Fifteen rounds of mutations on a minibinder for a bacterial methyltransferase

The target is a class I SAM-dependent methyltransferase from the Terrabacteria group, an enzyme family that transfers methyl groups from S-adenosylmethionine to other molecules; the sequence may be one domain of a longer protein. The binder is a 63-residue minibinder whose two helices do most of the contacting. Every structure and every verdict on binding below is computed, not measured in a laboratory.

Target sequence: MDEIRADFDRIARLSTRERWDHNNHYHRYLLKHAPRRCELALDIGCGAGEFTRLLAARSHRVLALDLSPEMIRIARQCSAGCTNIDYRVADVMQCALEEGAYDCIASIATWHHLPFAEIARKVRRAIRPGGGLLVLDLFQGSRADRVMSALAVPVNIGMRLVRGQGLRVPAEIRAAWDAHGRHDTYLTFAEVRRLCAAELPGAIIRRHFFWRYSLVWRKPAGDAG

Starting binder sequence: MKKNSPLEEKLVDWMIIQAFKALKSGELTEEEMGEVYEYMVDNYFSERSEKLFLEQYEEYKNK

The two are predicted to dock like this:
């Protein structure tokens, strides 16, 4: 328990975005659910472009948007070897997204800044039939979230030992605590589920430890949306 | 549902024990144990461990 608390305190000193960008565990999870090949993908809130570059490896083109000019500058620098990424400083809510144009739309650590129902409807229209939406973000944690997060550290370490996967503290644990220092702008998990049921029927929503959820939605291939 | 090895089941059993300790101590409410259940279903439960959790919850409610 004290070691877990110390890890949470250390994590709290890192910026939320830096922890997301360093946590390749969640990137692999999202990519498992992404189309294996995309003609066009969109990354909403791309930050320094770490996930954008992973999308680019399986896409003909990627459009990557962020509100921060500084993040876009950094992303372009980090992506100098990538010729198929179009980085733009833009507010996705003010952009026209062509209907049916995107094989995959992804958003990491950005969705909570957007009006959920409106952005969900916008991406639903923009995704082609058979395409997908991938979201990873935070929700408003409860006392249950706190208890389970505290228990998850030793259990996940134990699971790794049993599976022969090493003893390193998972990066997601190192990233977890700071996100809950910013509390009043997040939806509860119940609110996320309700909004997804209304706007993205058939979405798969999973609760992950440390106040994270993933949202995977596949647009029906037979429906224009 | 997960297919846990026997050692993995022991780790899940330990997690269940700690969750019920938190419930008995008042750190969690009964409503909040519903959220605990959801966490465990999504991340840890096998068919065996889910059954064990539900049996322990019934025992708790009947006291």
């Amino acid at each position: 328990m004290d070691e877990i608390r110390a890890d949470f305190d250390r994590i709290a000193r890192l910026s939320t975005r830096e922890r997301w960008d360093h946590n390749n565990h969640y990137h692999r999870y999202l990519l498992k659910h992404a189309p294996r090949r995309c003609e066009l993908a969109l990354d909403i809130g791309c930050g320094a472009g770490e996930f954008t570059r992973l999308l680019a490896a399986r896409s003909h083109r990627v459009l990557a948007l962020d509100l921060s000019p500084e993040m876009i500058r950094i992303a372009r620098q980090c992506s100098a070897g990538c010729t198929n990424i179009d980085y733009r400083v833009a507010d996705v809510m003010q952009c026209a997204l062509e209907e049916g144009a995107y094989d995959c739309i992804a958003s990491i650590a950005t969705w909570h800044h957007l009006p959920f129902a409106e952005i969900a409807r916008k991406v639903r229209r923009a995704i082609r039939p058979g395409g997908g939406l991938l979201v990873l973000d935070l929700f408003q944690g409860s006392r249950a979230d706190r208890v389970m997060s505290a228990l998850a550290v030793p259990v996940n370490i134990g699971m790794r030992l049993v599976r022969g996967q090493g003893l390193r503290v998972p990066a997601e644990i190192r990233a977890a605590w700071d996100a809950h220092g910013r509390h009043d702008t997040y939806l509860t998990f119940a609110e996320v589920r309700r909004l997804c049921a209304a706007e993205l029927p058939g979405a798969i929503i999973r609760r992950h430890f440390f106040w994270r959820y993933s949202l995977v939605w596949r647009k029906p291939a037979g429906d224009a949306g | 549902m997960k297919k846990n090895s026997p050692l993995e089941e022991k780790l899940v059993d330990w997690m269940i024990i700690q969750a019920f300790k938190a419930l008995k101590s008042g750190e969690l409410t009964e409503e909040e144990m519903g959220e605990v259940y959801e966490y465990m279903v999504d991340n840890y439960f096998s068919e065996r461990s889910e059954k064990l959790f539900l049996e322990q919850y019934e025992e708790y409610k009947n006291k």

The site on the target combines two kinds of surface. Its helices offer a nonpolar patch that includes Met148, Leu151, Val155, Met159 and Val162. Around it lie several positive residues, Arg143, Arg163, Arg193, Arg206 and Arg207, with one negative neighbor, Asp145. Each variant below is compared with the parent sequence, meaning the best design so far.

1. What if three polar or charged binder residues lose their character, through K2Q in the N-terminal loop and E32Q and N43V in the second helix? The variant is expected to be a weaker binder, so the parent sequence stays. In the parent, Glu32 forms a salt bridge with the target's Arg143, and the Asn43 side chain hydrogen-bonds to the backbone of the target's Arg207. Lys2 sits near Arg206, a like charge. Neutral Gln32 cannot keep the salt bridge and Val43 cannot keep the hydrogen bond, which may outweigh any relief at position 2.

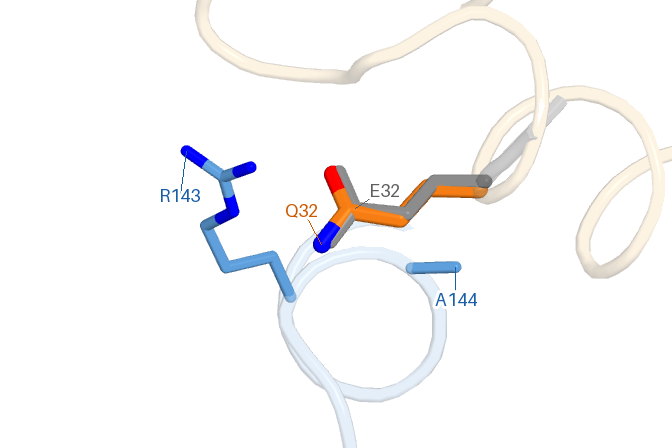
Close-up of E32Q laid onto the earlier pose, with the old side chain gray, the new one orange and the target's Arg143 and Ala144 blue. Here and below, any dashes link polar atoms that lie close in one sampled model; a bond that most other predictions lack is treated as absent in the text.

2. Can the binder do with smaller or plainer side chains at E8A in the first helix and V36S and N43M in the second? Predicted affinity decreases, and the parent sequence is kept. Glu8 pairs with the target's Arg163 and rests on Met159, Val36 touches Met148, and Asn43 holds the backbone of Arg207. Alanine has no charge to offer Arg163, a likely part of the loss, though the three mutations cannot be separated.

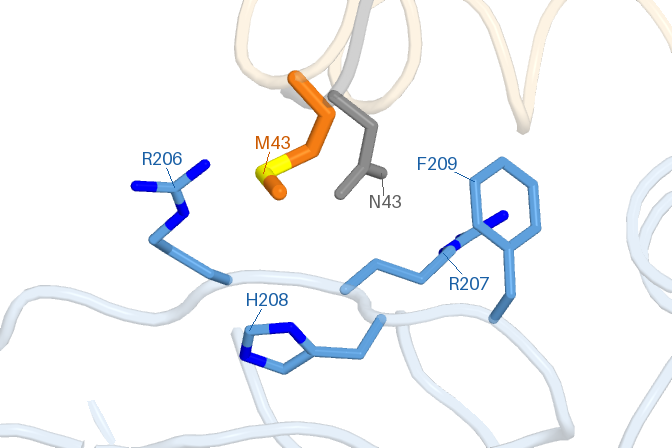
Close-up of N43M laid onto the earlier pose, near the target's Arg206, Arg207, His208 and Phe209.

3. Would reshaping the first helix help, with L7M, L11F and A22N? This variant is inferior by the score and is set aside. Leu7 contacts the target's Val162, and Leu11 contacts Gly158 and Met159; Ala22 has no steady contact. Since methionine and phenylalanine are also nonpolar, lost polarity is no explanation. Phenylalanine's bulk may fit poorly at position 11, but the model does not place the new side chains reliably.

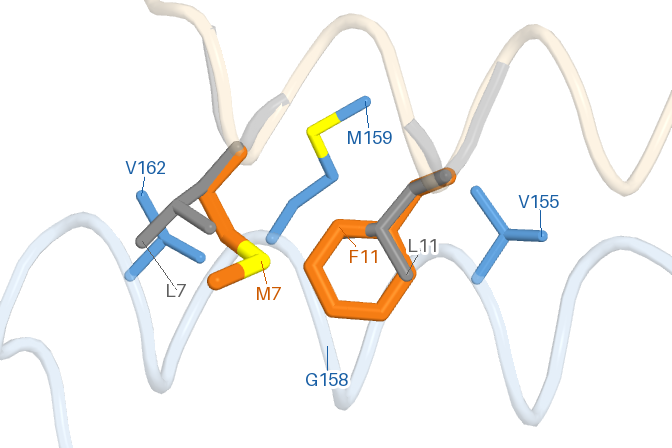
Close-up of L7M and L11F laid onto the earlier pose, near the target's Val155, Gly158, Met159 and Val162.

4. What does a single mutation in the second helix, Y39L, do? It is expected to make a much stronger binder, and this variant becomes the parent sequence. Tyr39 lies against the target's Met148, Arg207 and Phe209; Leu39 keeps all three and adds Asp145 and His208. Nearby, Met15 trades Met148 for Phe209, Ala19 reaches Met148, Tyr44 reaches Met159, and Lys2 is no longer close to Arg206. The smaller, fully nonpolar leucine probably lets the surfaces settle together better.

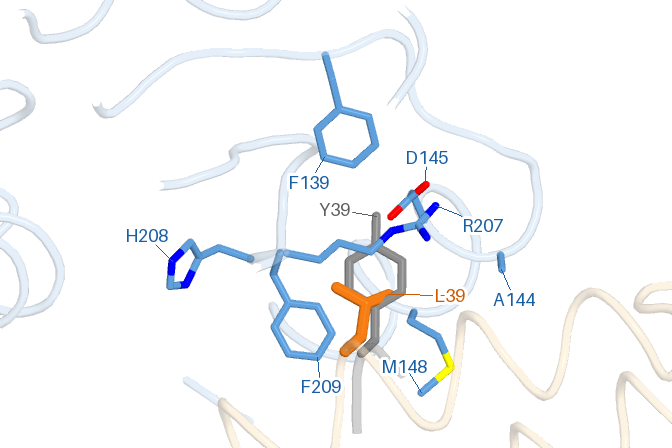
Close-up of Y39L, with the target's Phe139, Ala144, Asp145, Met148, Arg207, His208 and Phe209.

5. How does the binder respond to added positive charge, with E27K and Y44R in loops and E32R in the second helix? Together they are predicted to be severely damaging, and the parent sequence stands. Glu32 is the salt-bridge partner of the target's Arg143, and an arginine there would bring positive toward positive. Tyr44, which touches Val155, Met159 and Phe209 and hydrogen-bonds to Asn156, also gives up its aromatic ring. Charge repulsion is a plausible main cause, but the variant does not isolate it.

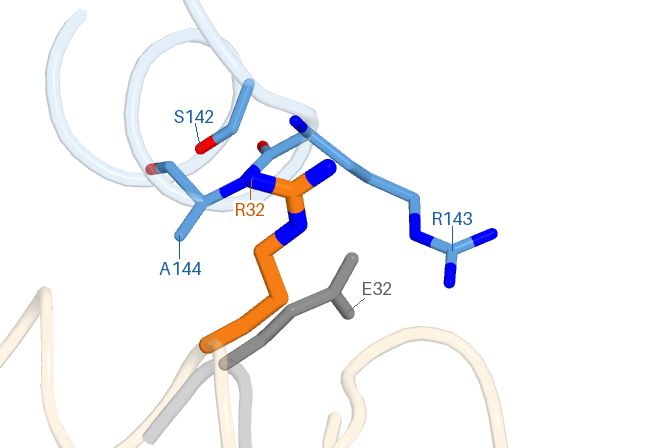
Close-up of E32R laid onto the earlier pose, near the target's Ser142, Arg143 and Ala144.

6. Can E8F, E35S and L39F, one in the first helix and two in the second, improve the contacts? They are predicted to impair binding badly, so nothing is carried forward. Glu8 and Glu35 form salt bridges with the target's Arg163 and Arg207, and neither phenylalanine nor serine carries a charge to replace them. Leu39 is also exchanged for a bulkier aromatic residue. The lost charges likely matter, although the share due to position 39 is unknown.

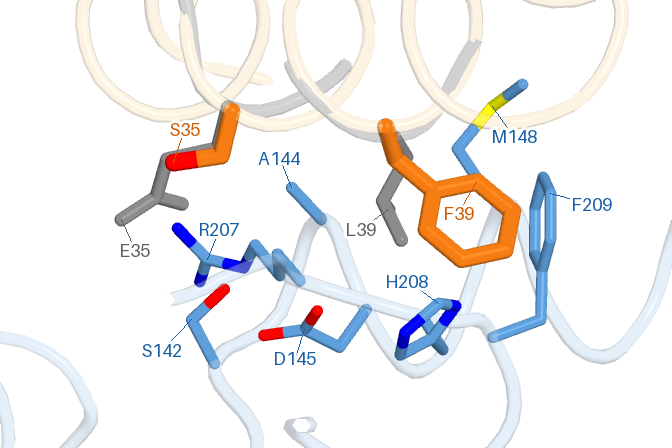
Close-up of E35S and L39F laid onto the earlier pose, near the target's Ser142, Ala144, Asp145, Met148, Arg207, His208 and Phe209.

7. What follows from three mutations along the first helix, L7F, M15Q and I17K? The variant is superior by the score and becomes the parent sequence. Phe7 keeps Leu7's contact with the target's Val162. Gln15 still touches Leu151 and Val155, gives up Ala152 and Phe209, and gains contact with Met148 plus a side-chain hydrogen bond to that residue's backbone. Position 17 has no steady contact before or after. The new hydrogen bond may contribute, but the credit belongs to the set.

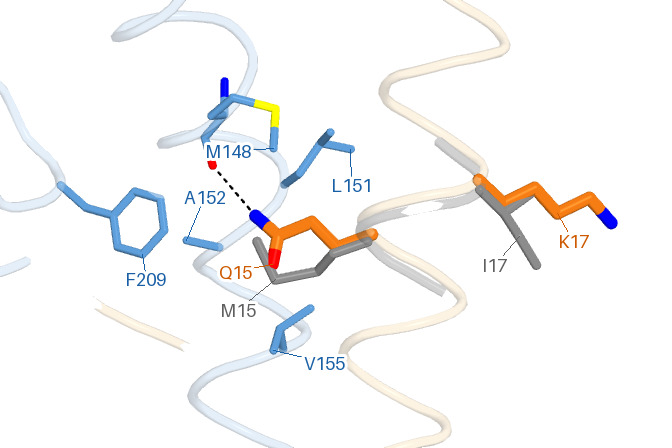
Close-up of M15Q and I17K, with the target's Met148, Leu151, Ala152, Val155 and Phe209.

8. Does position 18 in the first helix prefer a nonpolar side chain, as in Q18M? Taken alone, the mutation is predicted to be tolerated, with essentially no change, and the parent sequence keeps Gln18. Both glutamine and methionine rest on the target's Leu151. They are similar in length, which may be why the swap makes so little difference.

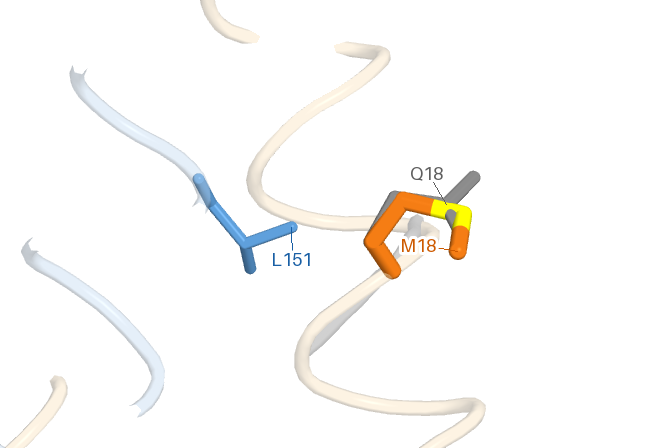
Close-up of Q18M, with the target's Leu151.

9. What if F7Y and E8G alter the first helix while E35R reverses a charge in the second? Predicted affinity decreases sharply, and the parent sequence remains. Glu8 pairs with the target's Arg163. Glu35 pairs with Arg207, hydrogen-bonds to Ser142 and touches Ala144, despite having the like-charged Asp145 nearby. Arginine could suit Asp145, yet it would face Arg207 with the same charge, and glycine leaves Arg163 without a partner. Those losses probably dominate.

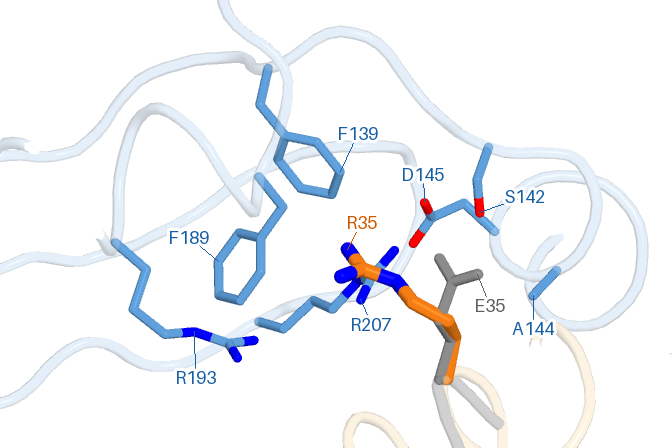
Close-up of E35R laid onto the earlier pose, near the target's Phe139, Ser142, Ala144, Asp145, Phe189, Arg193 and Arg207.

10. Is the Glu27 side chain, in the loop before the second helix, needed at all? The single mutation E27A leaves predicted binding about where it was, and the parent sequence is retained. The contact here is a hydrogen bond from the binder's own backbone to the target's Arg143, and it persists with alanine. A contact made by the backbone can naturally survive the loss of a side chain.

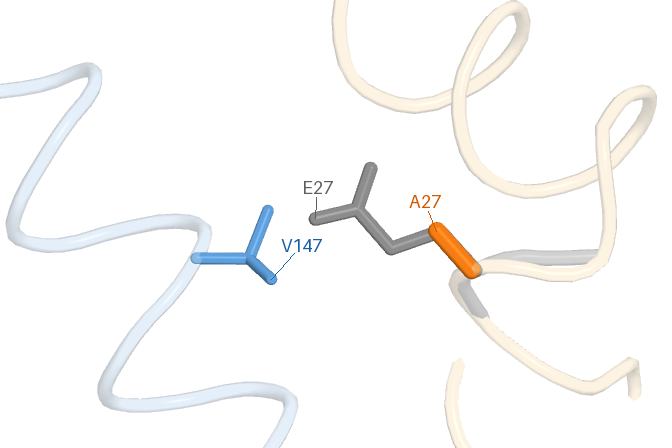
Close-up of E27A, with the target's Val147.

11. How much do subtler changes matter, with E8D in the first helix and L39H and D42E in the second? The combination is predicted to be strongly damaging and is dropped. E8D and D42E preserve charge but alter side-chain length, at residues that contact the target's Arg163 and the Arg206–Arg207 stretch. L39H puts a polar ring where leucine touches Met148 and Phe209, among others. That added polarity is a reasonable suspect, but not a proven one.

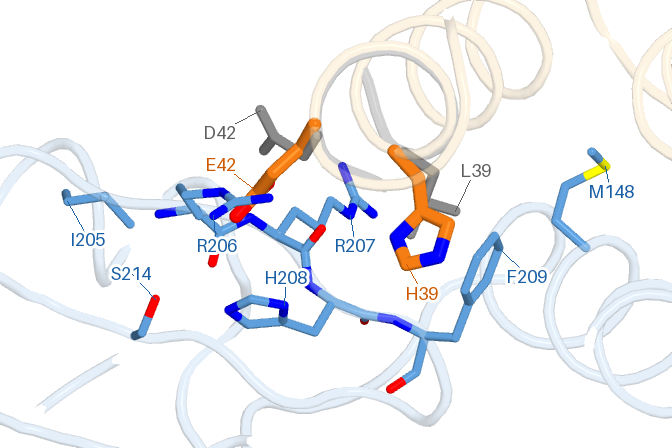
Close-up of L39H and D42E laid onto the earlier pose, near the target's Met148, Ile205, Arg206, Arg207, His208, Phe209 and Ser214.

12. What do two new tyrosines, N4Y and F45Y in the terminal loops, do alongside Q18M? This variant is expected to be a stronger binder and becomes the parent sequence. Asn4 makes only marginal contact with the target's Arg163, whereas Tyr4 lies against Met159. Met18 stays on Leu151, and position 45 has no steady contact either way. Leu11 also gains Val155, while Asn43 gains His208 and a hydrogen bond to the backbone of Phe209. As Q18M alone changed little, Tyr4's larger contact surface may help, though F45Y is not ruled out.

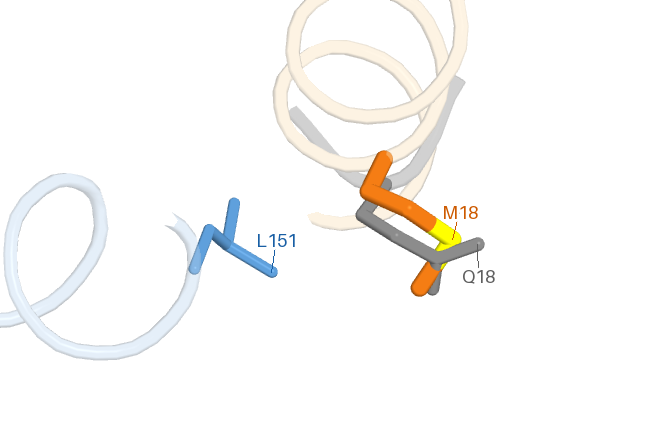
Close-up of Q18M, with the target's Leu151.

13. Can the second helix give up some of its polar groups, through E35Q, E38W and N43S? Binding is predicted to be greatly impaired, and the parent sequence holds. Glu35 pairs with the target's Arg207, Glu38 pairs with both Arg193 and Arg207, and Asn43 hydrogen-bonds to the backbone of Arg207 and Phe209. Two negative charges disappear beside positive residues, which likely accounts for much of the drop.

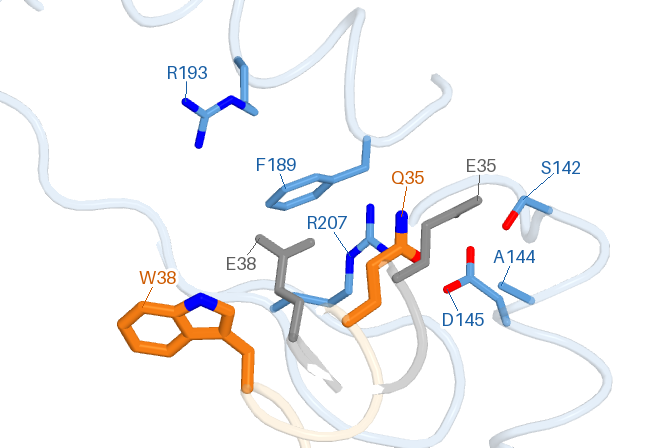
Close-up of E35Q and E38W, near the target's Ser142, Ala144, Asp145, Phe189, Arg193 and Arg207.

14. What happens with W14E in the first helix, L28M in the loop and L39I in the second helix? The variant is far inferior by the score, so the parent sequence is unchanged. Trp14 covers the target's Leu151, Pro154 and Val155, Leu28 touches Arg143 and Val147, and Leu39 touches Met148 and Phe209, among others. A charged glutamate is poorly suited to Trp14's nonpolar surroundings, probably a large part of the problem. The effect of the milder L39I cannot be read separately.

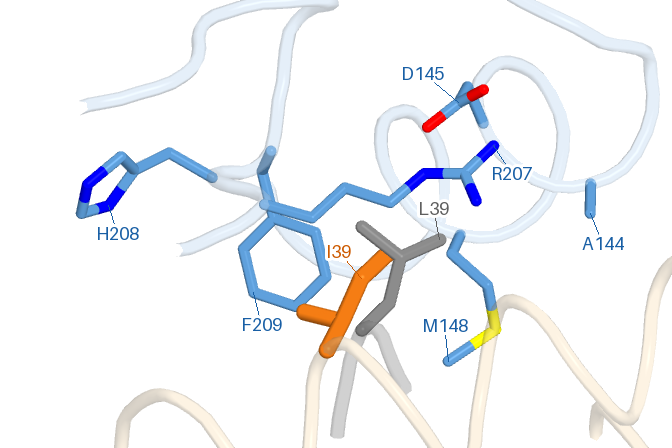
Close-up of L39I laid onto the earlier pose, near the target's Ala144, Asp145, Met148, Arg207, His208 and Phe209.

15. Would an aromatic residue serve better at position 15 in the first helix, as in Q15F? Predicted affinity is practically unchanged, and the parent sequence keeps Gln15. Phe15 loses the hydrogen bond to the backbone of the target's Met148 but adds contacts with Ala152 and Phe209. Elsewhere, Leu28 gains Ala144 and Tyr44 gains a hydrogen bond to Asn156, while Leu11, Met40 and Asn43 each lose a contact. These gains and losses may roughly cancel.

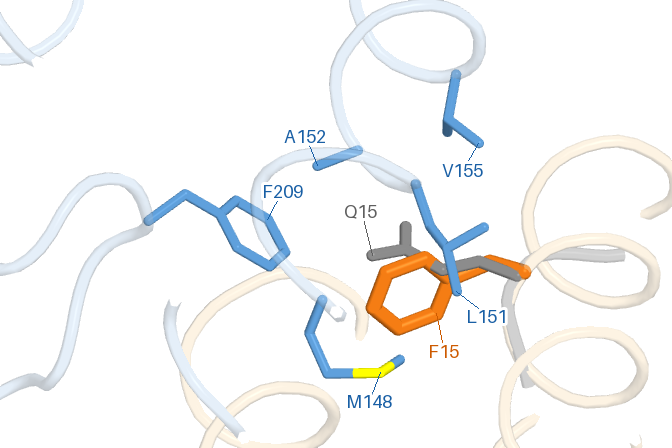
Close-up of Q15F, with the target's Met148, Leu151, Ala152, Val155 and Phe209.

The overall best is therefore the variant from round 12, predicted to be a far stronger binder than the starting design. It carries N4Y, L7F, M15Q, I17K, Q18M, Y39L and F45Y.

Final binder sequence: MKKYSPFEEKLVDWQIKMAFKALKSGELTEEEMGEVYELMVDNYYSERSEKLFLEQYEEYKNK

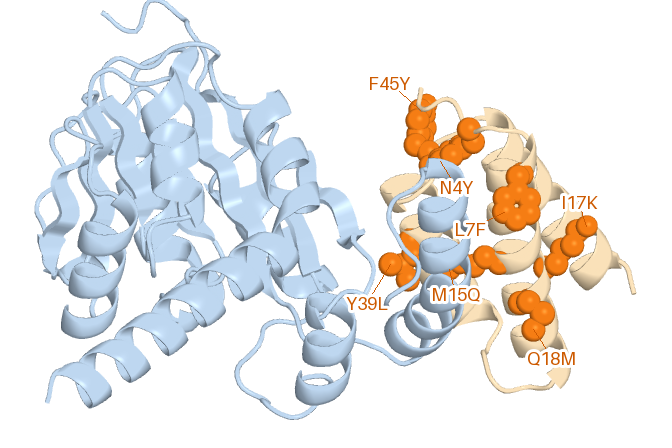
The whole final complex, with the target pale blue, the binder pale orange and the side chains that differ from the start shown as orange spheres.

What does this target want from a binder? The predictions favor a nonpolar core flanked by negative charge. In the core, position 39 gives the clearest lesson: leucine is strongly preferred to tyrosine, while phenylalanine, histidine and isoleucine appear only in combinations that fail. Trp14, Leu11 and Phe7 cover the target's nonpolar helices, and Tyr4 extends that cover to Met159.

Around the core, the predictions favor keeping glutamate at binder positions 8, 32, 35 and 38, facing the target's arginines. Every variant that replaces one of them scores worse, including E8D, which keeps the charge, but always with other mutations present. Asn43, which hydrogen-bonds to the target's backbone, follows the same pattern. Positions 15, 18 and 27 are more forgiving: single swaps there change little.

The main things to avoid are positive charge facing the target's arginines, and charged or polar groups set into the nonpolar core. Both cautions are inferences from combined mutations, so testing those changes one at a time would be the natural way to firm them up.